# Nanobody mutations at an interface with XerD

The target is the bacterial site-specific recombinase XerD, possibly a single domain of it.

Target sequence: MVTKFQKFLEKSDLSKSTVTSYVWTINHFLTQYEKIDKENLLAYKGYLIEHFKPQTVNLRLQALNKYLEFISKERLKLKFVKVQQKTSSKMLSAMQITSS

Starting nanobody, numbered sequentially along the chain: QVQLVESGGGLVQAGGSLRLSCAASGSISGLLLRGWYRQAPGKQRELVATIDSLGITNYADSVKGRFTISRDNAKNTVYLQMNSLKPEDTAVYYCRHVYFRDHDVINYWGQGTQVTVSS

Computed backbone of the complex, before any changes:
Amino acid sequence: MVTKFQKFLEKSDLSKSTVTSYVWTINHFLTQYEKIDKENLLAYKGYLIEHFKPQTVNLRLQALNKYLEFISKERLKLKFVKVQQKTSSKMLSAMQITSS
Amino acid sequence: QVQLVESGGGLVQAGGSLRLSCAASGSISGLLLRGWYRQAPGKQRELVATIDSLGITNYADSVKGRFTISRDNAKNTVYLQMNSLKPEDTAVYYCRHVYFRDHDVINYWGQGTQVTVSS
């Protein structure tokens, strides 16, 4: 039951909102796919990349990877996508130190 | 083993309503997700609506605001209330249950019930 995965997550010192988000992600994957295998996981990752920003994609991928750990299928874990962060112009100016 | 029995399909005029039911026989231990999918002639089966074990629902965009999924756990039954029906809703509707058992996902499907919406 989803309750077993939820309890597994609670042992990982995650917030309640994070646990809820992870459970939602697994169930959402299952609305689209009947099996948890590499082909379907990669197809779902492609869907996430197409519809969401990289930070959100990686949050959802972390949920999938945690579930794969829970069901002892770590070999199927998905690689994260690269995230480019905006850096404040004021922060960049303050941190621009000559280091050649 | 789980057996799923759908009912409530039929012929209805556009703008009308139908309520589909899916009763499960057998144990519902390990239930993750229940839902409705549909398949029109010549098309792939598509998601209509799901409800998970926490009561969280998900709907296809084409049915949002018109269809409502609900459950009665005492009767082991899931429902699809279909309002404001359109000819494009014509399809065979399938009930799906998803269980997690022995570290694996198990899917059960109903045999399907025909919904026909005439203009």

Every structure and binding outcome here comes from prediction, and none has been measured.

## Trial 1: S53L and N58R

Mutating the nanobody's CDR2 with S53L and N58R is computed to be strongly unfavorable relative to the starting design. S53 originally grazes target V2, while N58 lies at the edge of target H28 and T31. The variant has no reliable pose. Both replacements are larger and may crowd the interface rim, but their effects cannot be separated.

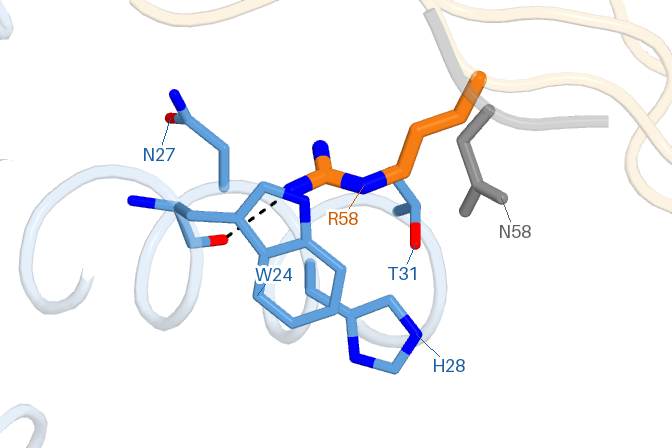
N58R beside target W24, N27, H28 and T31, with the old side chain in gray, the new one in orange and the target in blue. The close-ups each come from a single predicted structure, whose polar contacts are dashed; the description keeps to bonds found in a majority of the models.

## Trial 2: N107F

N107F, in CDR3, is predicted to destabilize the complex greatly. The asparagine rests against target E34 and hydrogen-bonds to its backbone. A phenyl ring cannot make that bond, which may explain why the variant cannot be placed with confidence.

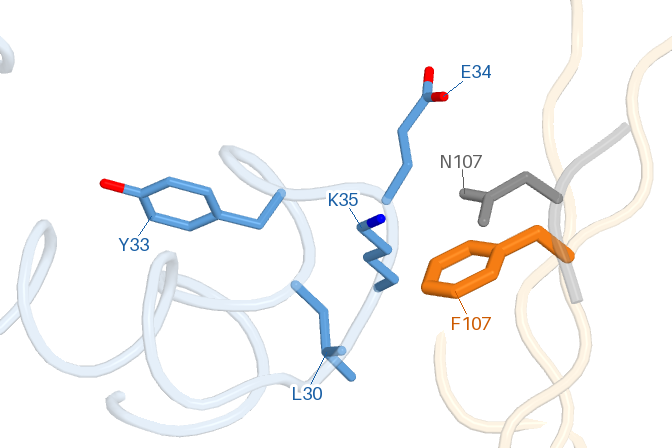
N107F with target L30, Y33, E34 and K35.

## Trial 3: G30I and V98F

Together, G30I in CDR1 and V98F in CDR3 are computed to be highly unfavorable. Nanobody G30 only brushes target M1, as V98 does target L30. Enlarging them yields no dependable pose, so a light contact need not signal room to fill. Losing glycine's flexibility could also matter.

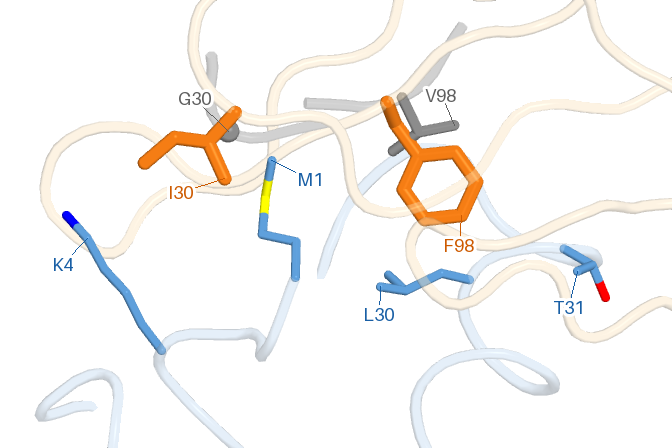
G30I and V98F with target M1, K4, L30 and T31.

## Trial 4: F100Y and D104N

The CDR3 pair F100Y and D104N is predicted to destabilize the complex severely. F100 sits against target I71, and D104 is marginally in contact with target K73. Adding a hydroxyl and removing a charge are modest changes, yet the binding mode becomes uncertain. The contacts do not show why.

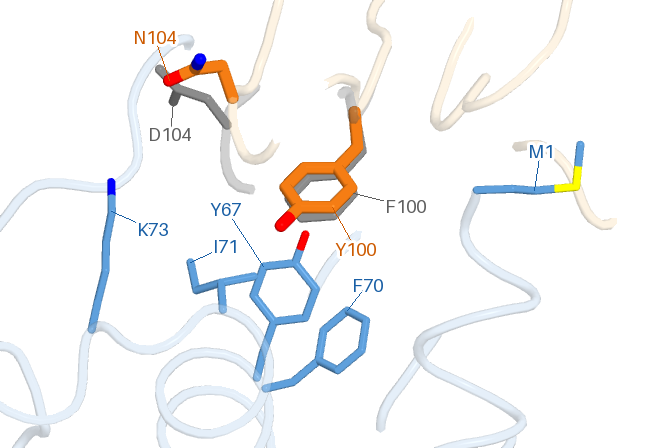
F100Y and D104N overlaid on the earlier pose, with target M1, Y67, F70, I71 and K73.

## Trial 5: D104Y and V105I

Combining D104Y with V105I in CDR3 is computed to be very unfavorable. V105 nestles against target L30 and I36, while D104 skims target K73. No trustworthy pose remains. Isoleucine keeps the hydrophobic character, but its extra carbon, or the neighboring tyrosine ring, may not fit.

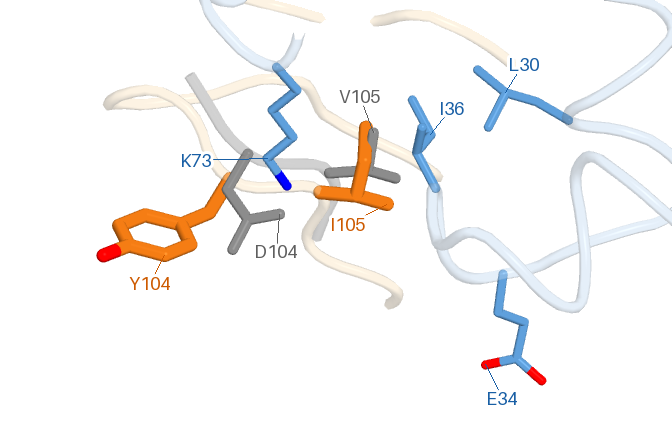
D104Y and V105I overlaid on the earlier pose, with target L30, E34, I36 and K73.

## Trial 6: D52N

A large destabilization of the complex is predicted for D52N in CDR2. The aspartate contacts target N27 and hydrogen-bonds to it, whereas the variant has no well-defined pose. Asparagine is similar in size but neutral, with a donor replacing one acceptor oxygen, so the carboxylate itself appears to matter.

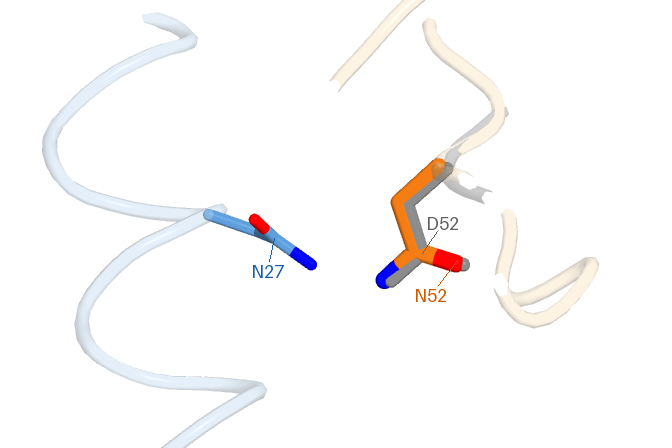
D52N overlaid on the earlier pose, with target N27.

## Trial 7: N58A

N58A, in CDR2, is computed to be unfavorable. Alanine gives up the light contacts with target H28 and T31, and the pose shifts. Nanobody L32 also loses its packing against target M1, and D52 its packing against target N27. N58 may therefore help position the nanobody despite touching little.

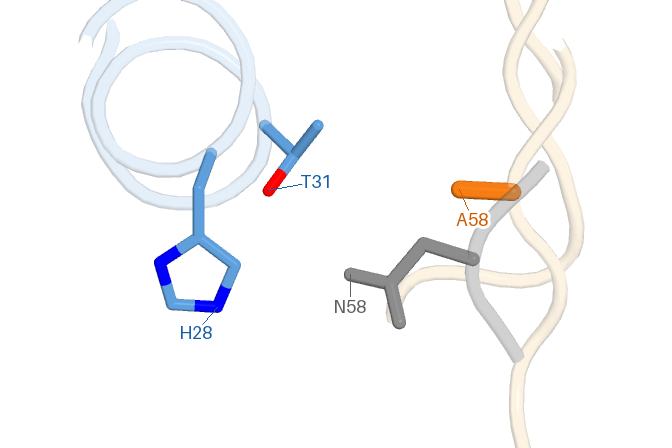
N58A with target H28 and T31.

## Trial 8: L33I

The CDR1 mutation L33I is computed to be roughly neutral. Leucine lies against target L30 and T31, whereas isoleucine lies against target N27 and L30. Nanobody L32 meanwhile loses its packing with target M1. The isomer seems to redistribute contacts without net gain, and the starting design remains the running best.

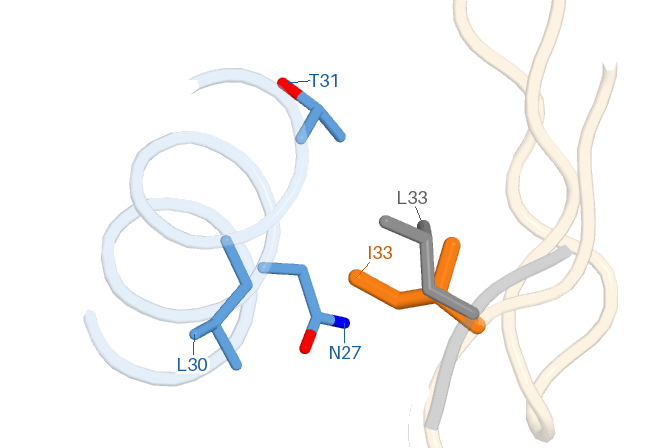
L33I with target N27, L30 and T31.

## Trial 9: L31V and D52A

Pairing L31V in CDR1 with D52A in CDR2 is predicted to destabilize the complex sharply. L31 has only a faint contact with target M1, but D52 supplies the hydrogen bond to target N27. The variant's placement is unreliable. Losing the carboxylate is a plausible cause, as with D52N, although valine may contribute.

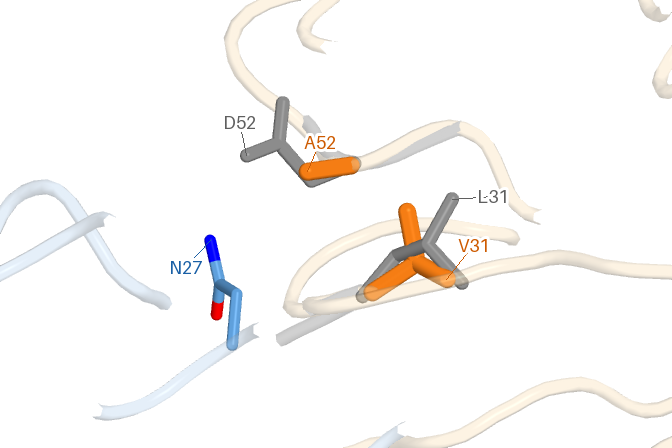
L31V and D52A overlaid on the earlier pose, with target N27.

## Trial 10: L32F and V105M

L32F in CDR1 and V105M in CDR3 are jointly computed to be highly unfavorable. L32 leans on target M1 and V2, and V105 on target L30 and I36. With both enlarged, no convincing pose emerges. Shape may matter more than added hydrophobic surface at one or both sites.

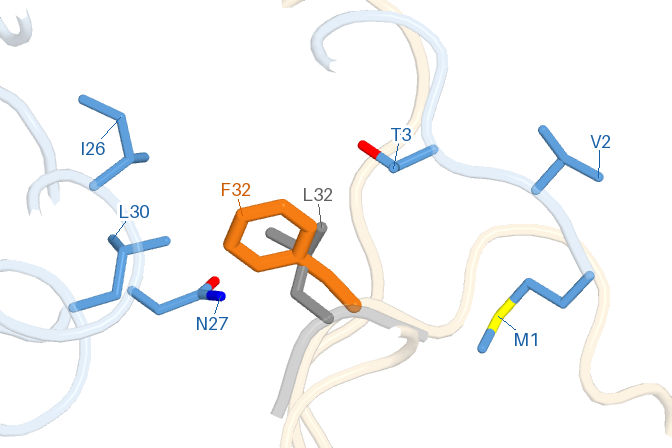
L32F with target M1, V2, T3, I26, N27 and L30.

## Trial 11: L31R

On its own, L31R in CDR1 is predicted to destabilize the complex greatly. Leucine just reaches target M1, and the arginine variant cannot be docked reliably. A long, positive side chain may be poorly suited to the target's N-terminal region, which includes K4.

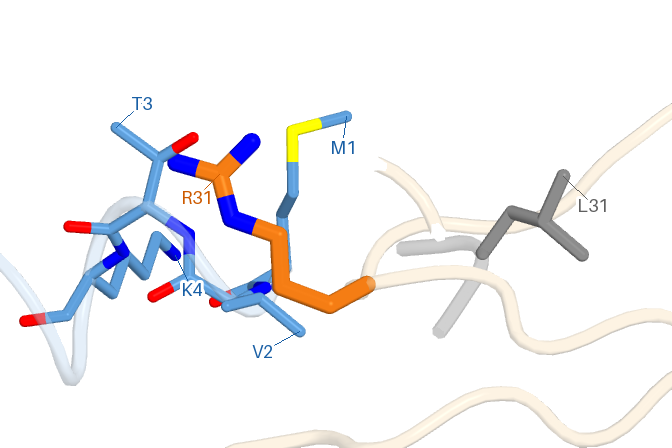
L31R overlaid on the earlier pose, with target M1, V2, T3 and K4.

## Trial 12: N58S and N107L

The combination of N58S in CDR2 and N107L in CDR3 is computed to be strongly unfavorable. Serine shortens the side chain near target H28 and T31, and leucine cannot hydrogen-bond to the backbone of target E34. The pose becomes uncertain. Either mutation could be responsible, since replacing each asparagine alone was also predicted to be costly.

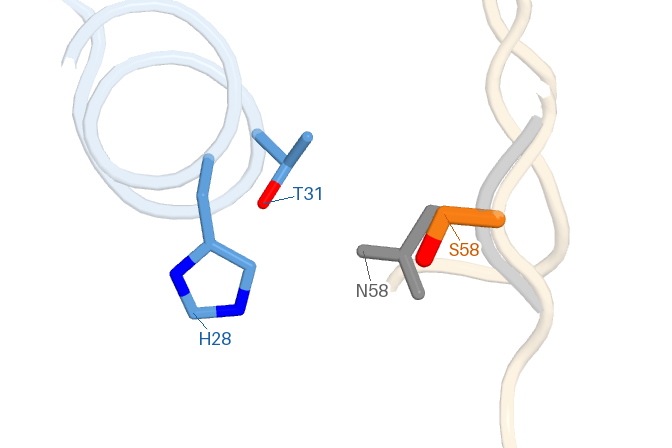
N58S overlaid on the earlier pose, with target H28 and T31.

## Trial 13: L31D and L32I

The CDR1 pair L31D and L32I is predicted to stabilize the complex greatly. Where L31 grazed target M1, D31 sits against target T3 and hydrogen-bonds to the backbone of target K4. I32 gives up leucine's packing on target M1 and V2 and has no persistent partner.

Elsewhere, nanobody L33 moves from target L30 and T31 to N27, and nanobody T50 loses target T31. Nanobody F100 gains target L30, and H103 bonds to the backbone of target I71.

Target K4 lies at the start of a helix, where exposed backbone NH groups suit a carboxylate. This may explain the gain, although neither mutation is tested alone. Both carry forward in the new running best.

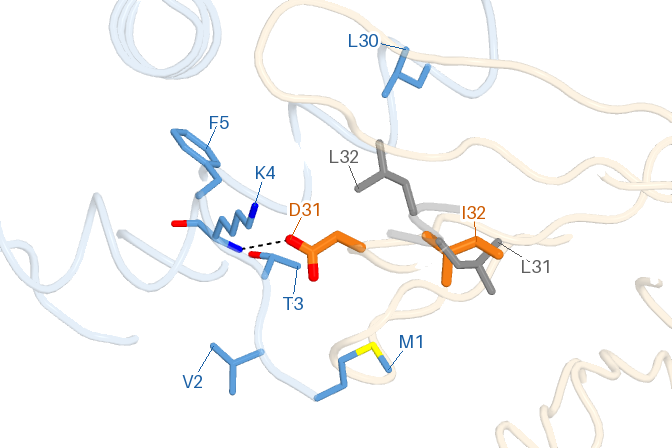
L31D and L32I with target M1, V2, T3, K4, F5 and L30.

## Trial 14: L54F and D102M

Against the new running best, L54F in CDR2 with D102M in CDR3 is computed to be very unfavorable. L54 packs against target V2, whereas phenylalanine only skims target Q6 and V23. D102 lightly touches target K4 and I71, and methionine retains just the latter. Nanobody D31 also loses its bond to the backbone of target K4. The added hydrophobic bulk thus appears to cost useful contacts without providing firm replacements.

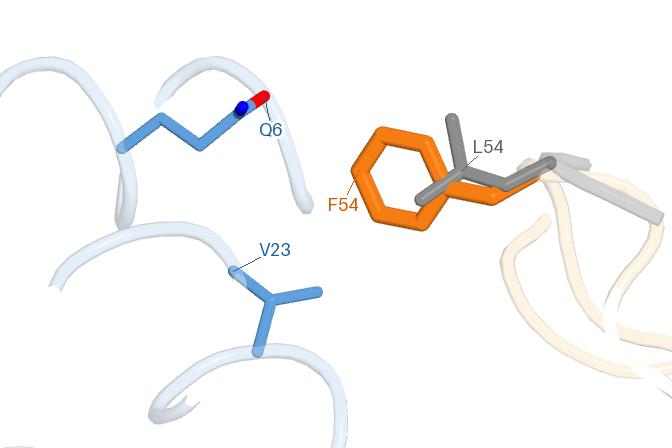
L54F with target Q6 and V23, with the old binder overlaid on the new pose.

## Trial 15: L54I and D104F

L54I in CDR2 and D104F in CDR3 are together predicted to destabilize the complex severely. L54 rests on target V2 and D104 borders target K73, but the variant has no credible pose. Isoleucine's earlier branching might disturb the packing, or position 104 might not accommodate a ring, in keeping with the D104Y pair.

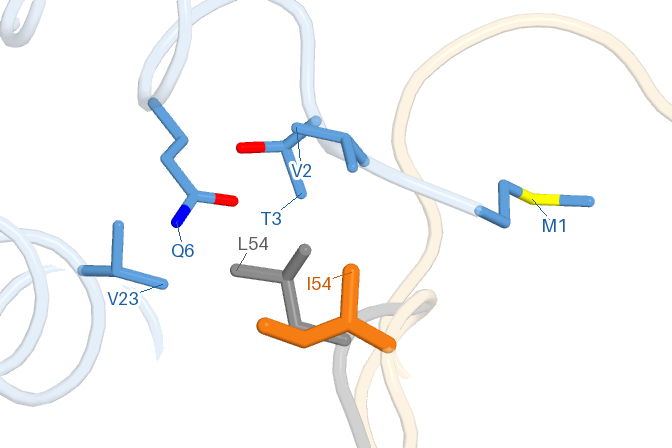
L54I overlaid on the earlier pose, with target M1, V2, T3, Q6 and V23.

## Trial 16: D31Q and S53D

A strongly unfavorable result is computed for D31Q in CDR1 with S53D in CDR2. Q31 exchanges the aspartate's contacts with target T3 and K4 for a bond between its own backbone and that of target M1. Whereas S53 brushed target T3, D53 contacts target V2 and bonds to the backbone of target M1 and V2.

The pose shifts, and nanobody F100 and V105 both lose target L30. New bonds to the probably flexible terminus seem poor compensation for those losses.

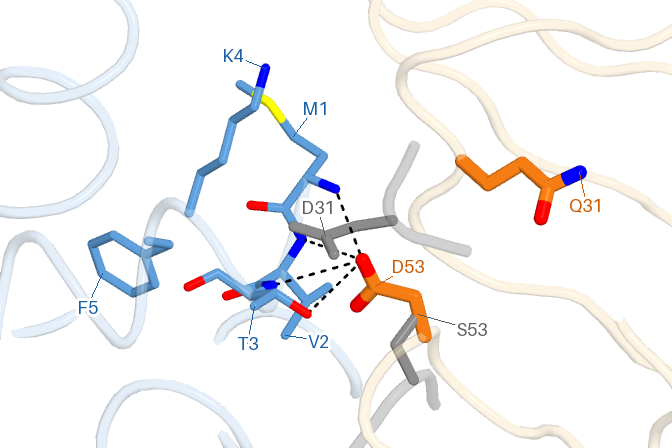
D31Q and S53D with target M1, V2, T3, K4 and F5.

## Trial 17: F100E

F100E, in CDR3, is predicted to stabilize the complex. Phenylalanine lay against target L30, whereas glutamate contacts target T3 and K4 and hydrogen-bonds to the backbone of target K4 and F5. It takes over this site from nanobody D31, which loses its contacts there. Nanobody I32 and L33 now cover target L30, L33 leaves target N27, and nanobody T50 regains target T31.

The glutamate plausibly caps the start of the helix while aliphatic residues replace the ring's packing. F100E joins the running best.

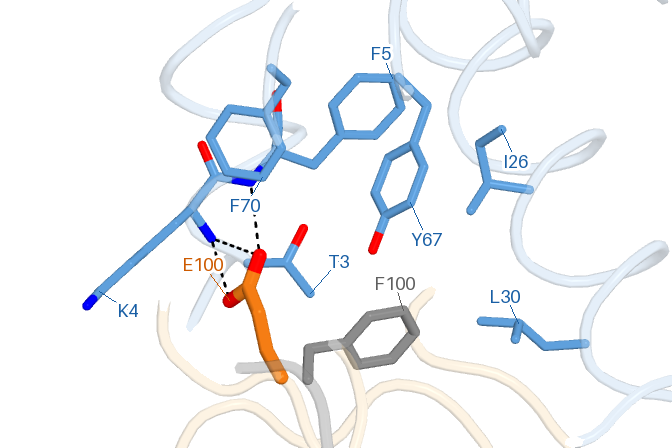
F100E with target T3, K4, F5, I26, L30, Y67 and F70.

## Trial 18: S53W and R96F

Introducing S53W in CDR2 and R96F in CDR3 is computed to be highly unfavorable. In the running best, S53 hydrogen-bonds to target N27, and R96 to the backbone of target L30 and Y33. The variant has no reliable pose. Large rings are unlikely to reproduce these polar contacts, though the loss cannot be assigned to either one.

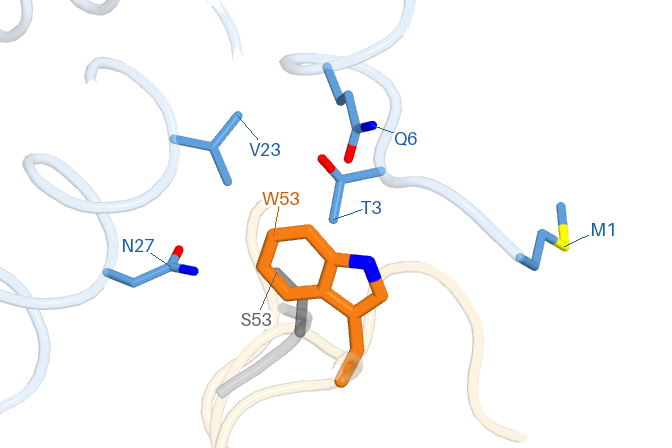
S53W overlaid on the earlier pose, with target M1, T3, Q6, V23 and N27.

## Trial 19: H103R and D104G

The CDR3 mutations H103R and D104G are predicted to stabilize the complex. H103 only skirts target I71, S72 and K73. Arginine packs against target S72 and bonds to its backbone, while its own backbone bonds to target K73. The gain comes despite the nearby positive charge of target R75.

Position 104 stays in light contact with target I36 and Y67, trading K73 for I71. Glycine may let the loop settle closer, but its contribution is not isolated. Both mutations are kept.

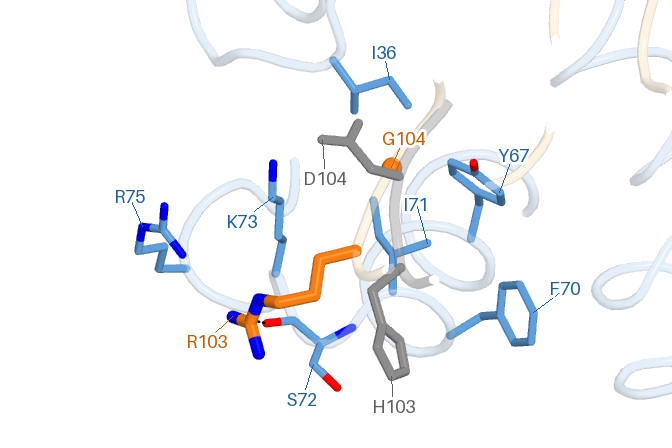
H103R and D104G with target I36, Y67, F70, I71, S72, K73 and R75.

## Final design

The overall best design carries L31D, L32I, F100E, H103R and D104G. It is computed to be far more favorable than the start, with a confidently predicted interface.

Final nanobody: QVQLVESGGGLVQAGGSLRLSCAASGSISGDILRGWYRQAPGKQRELVATIDSLGITNYADSVKGRFTISRDNAKNTVYLQMNSLKPEDTAVYYCRHVYERDRGVINYWGQGTQVTVSS

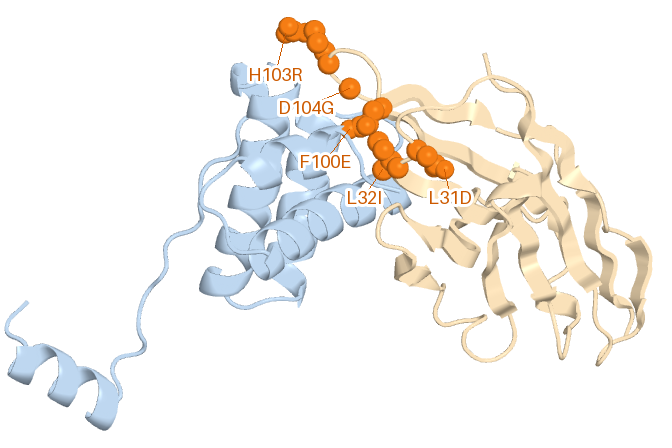
The final complex, with the target in pale blue, the nanobody in pale orange and the side chains that differ from the start as orange spheres.

## What the predictions favor against XerD

The predictions favor aliphatic packing around target L30, supplied by nanobody I32, L33 and V105, with V105 also reaching target I36. Nanobody L54 and I56 cover target W24, and L54 also meets target V23.

Polar anchors surround this patch, many of them directed at the target's backbone. An acidic side chain is favored at the helix beginning with target K4 and F5, a role filled first by nanobody D31 and finally by E100. Target N27 pairs with nanobody D52 and S53, and even asparagine substitutes poorly at 52. Nanobody R96 bonds to the backbone of target L30 and Y33, nanobody Y37 to that of target T31, and nanobody N107 and W109 engage target E34. Asparagine is preferred at nanobody position 58, and the R103–G104 pair suits the target's S72–K73 loop.

The predictions disfavor replacing the bonding side chains at nanobody positions 52, 96 and 107, or placing arginine at 31. Added bulk at 30, 32, 53, 54, 98, 104 and 105 also fares poorly, although that evidence comes entirely from paired mutations.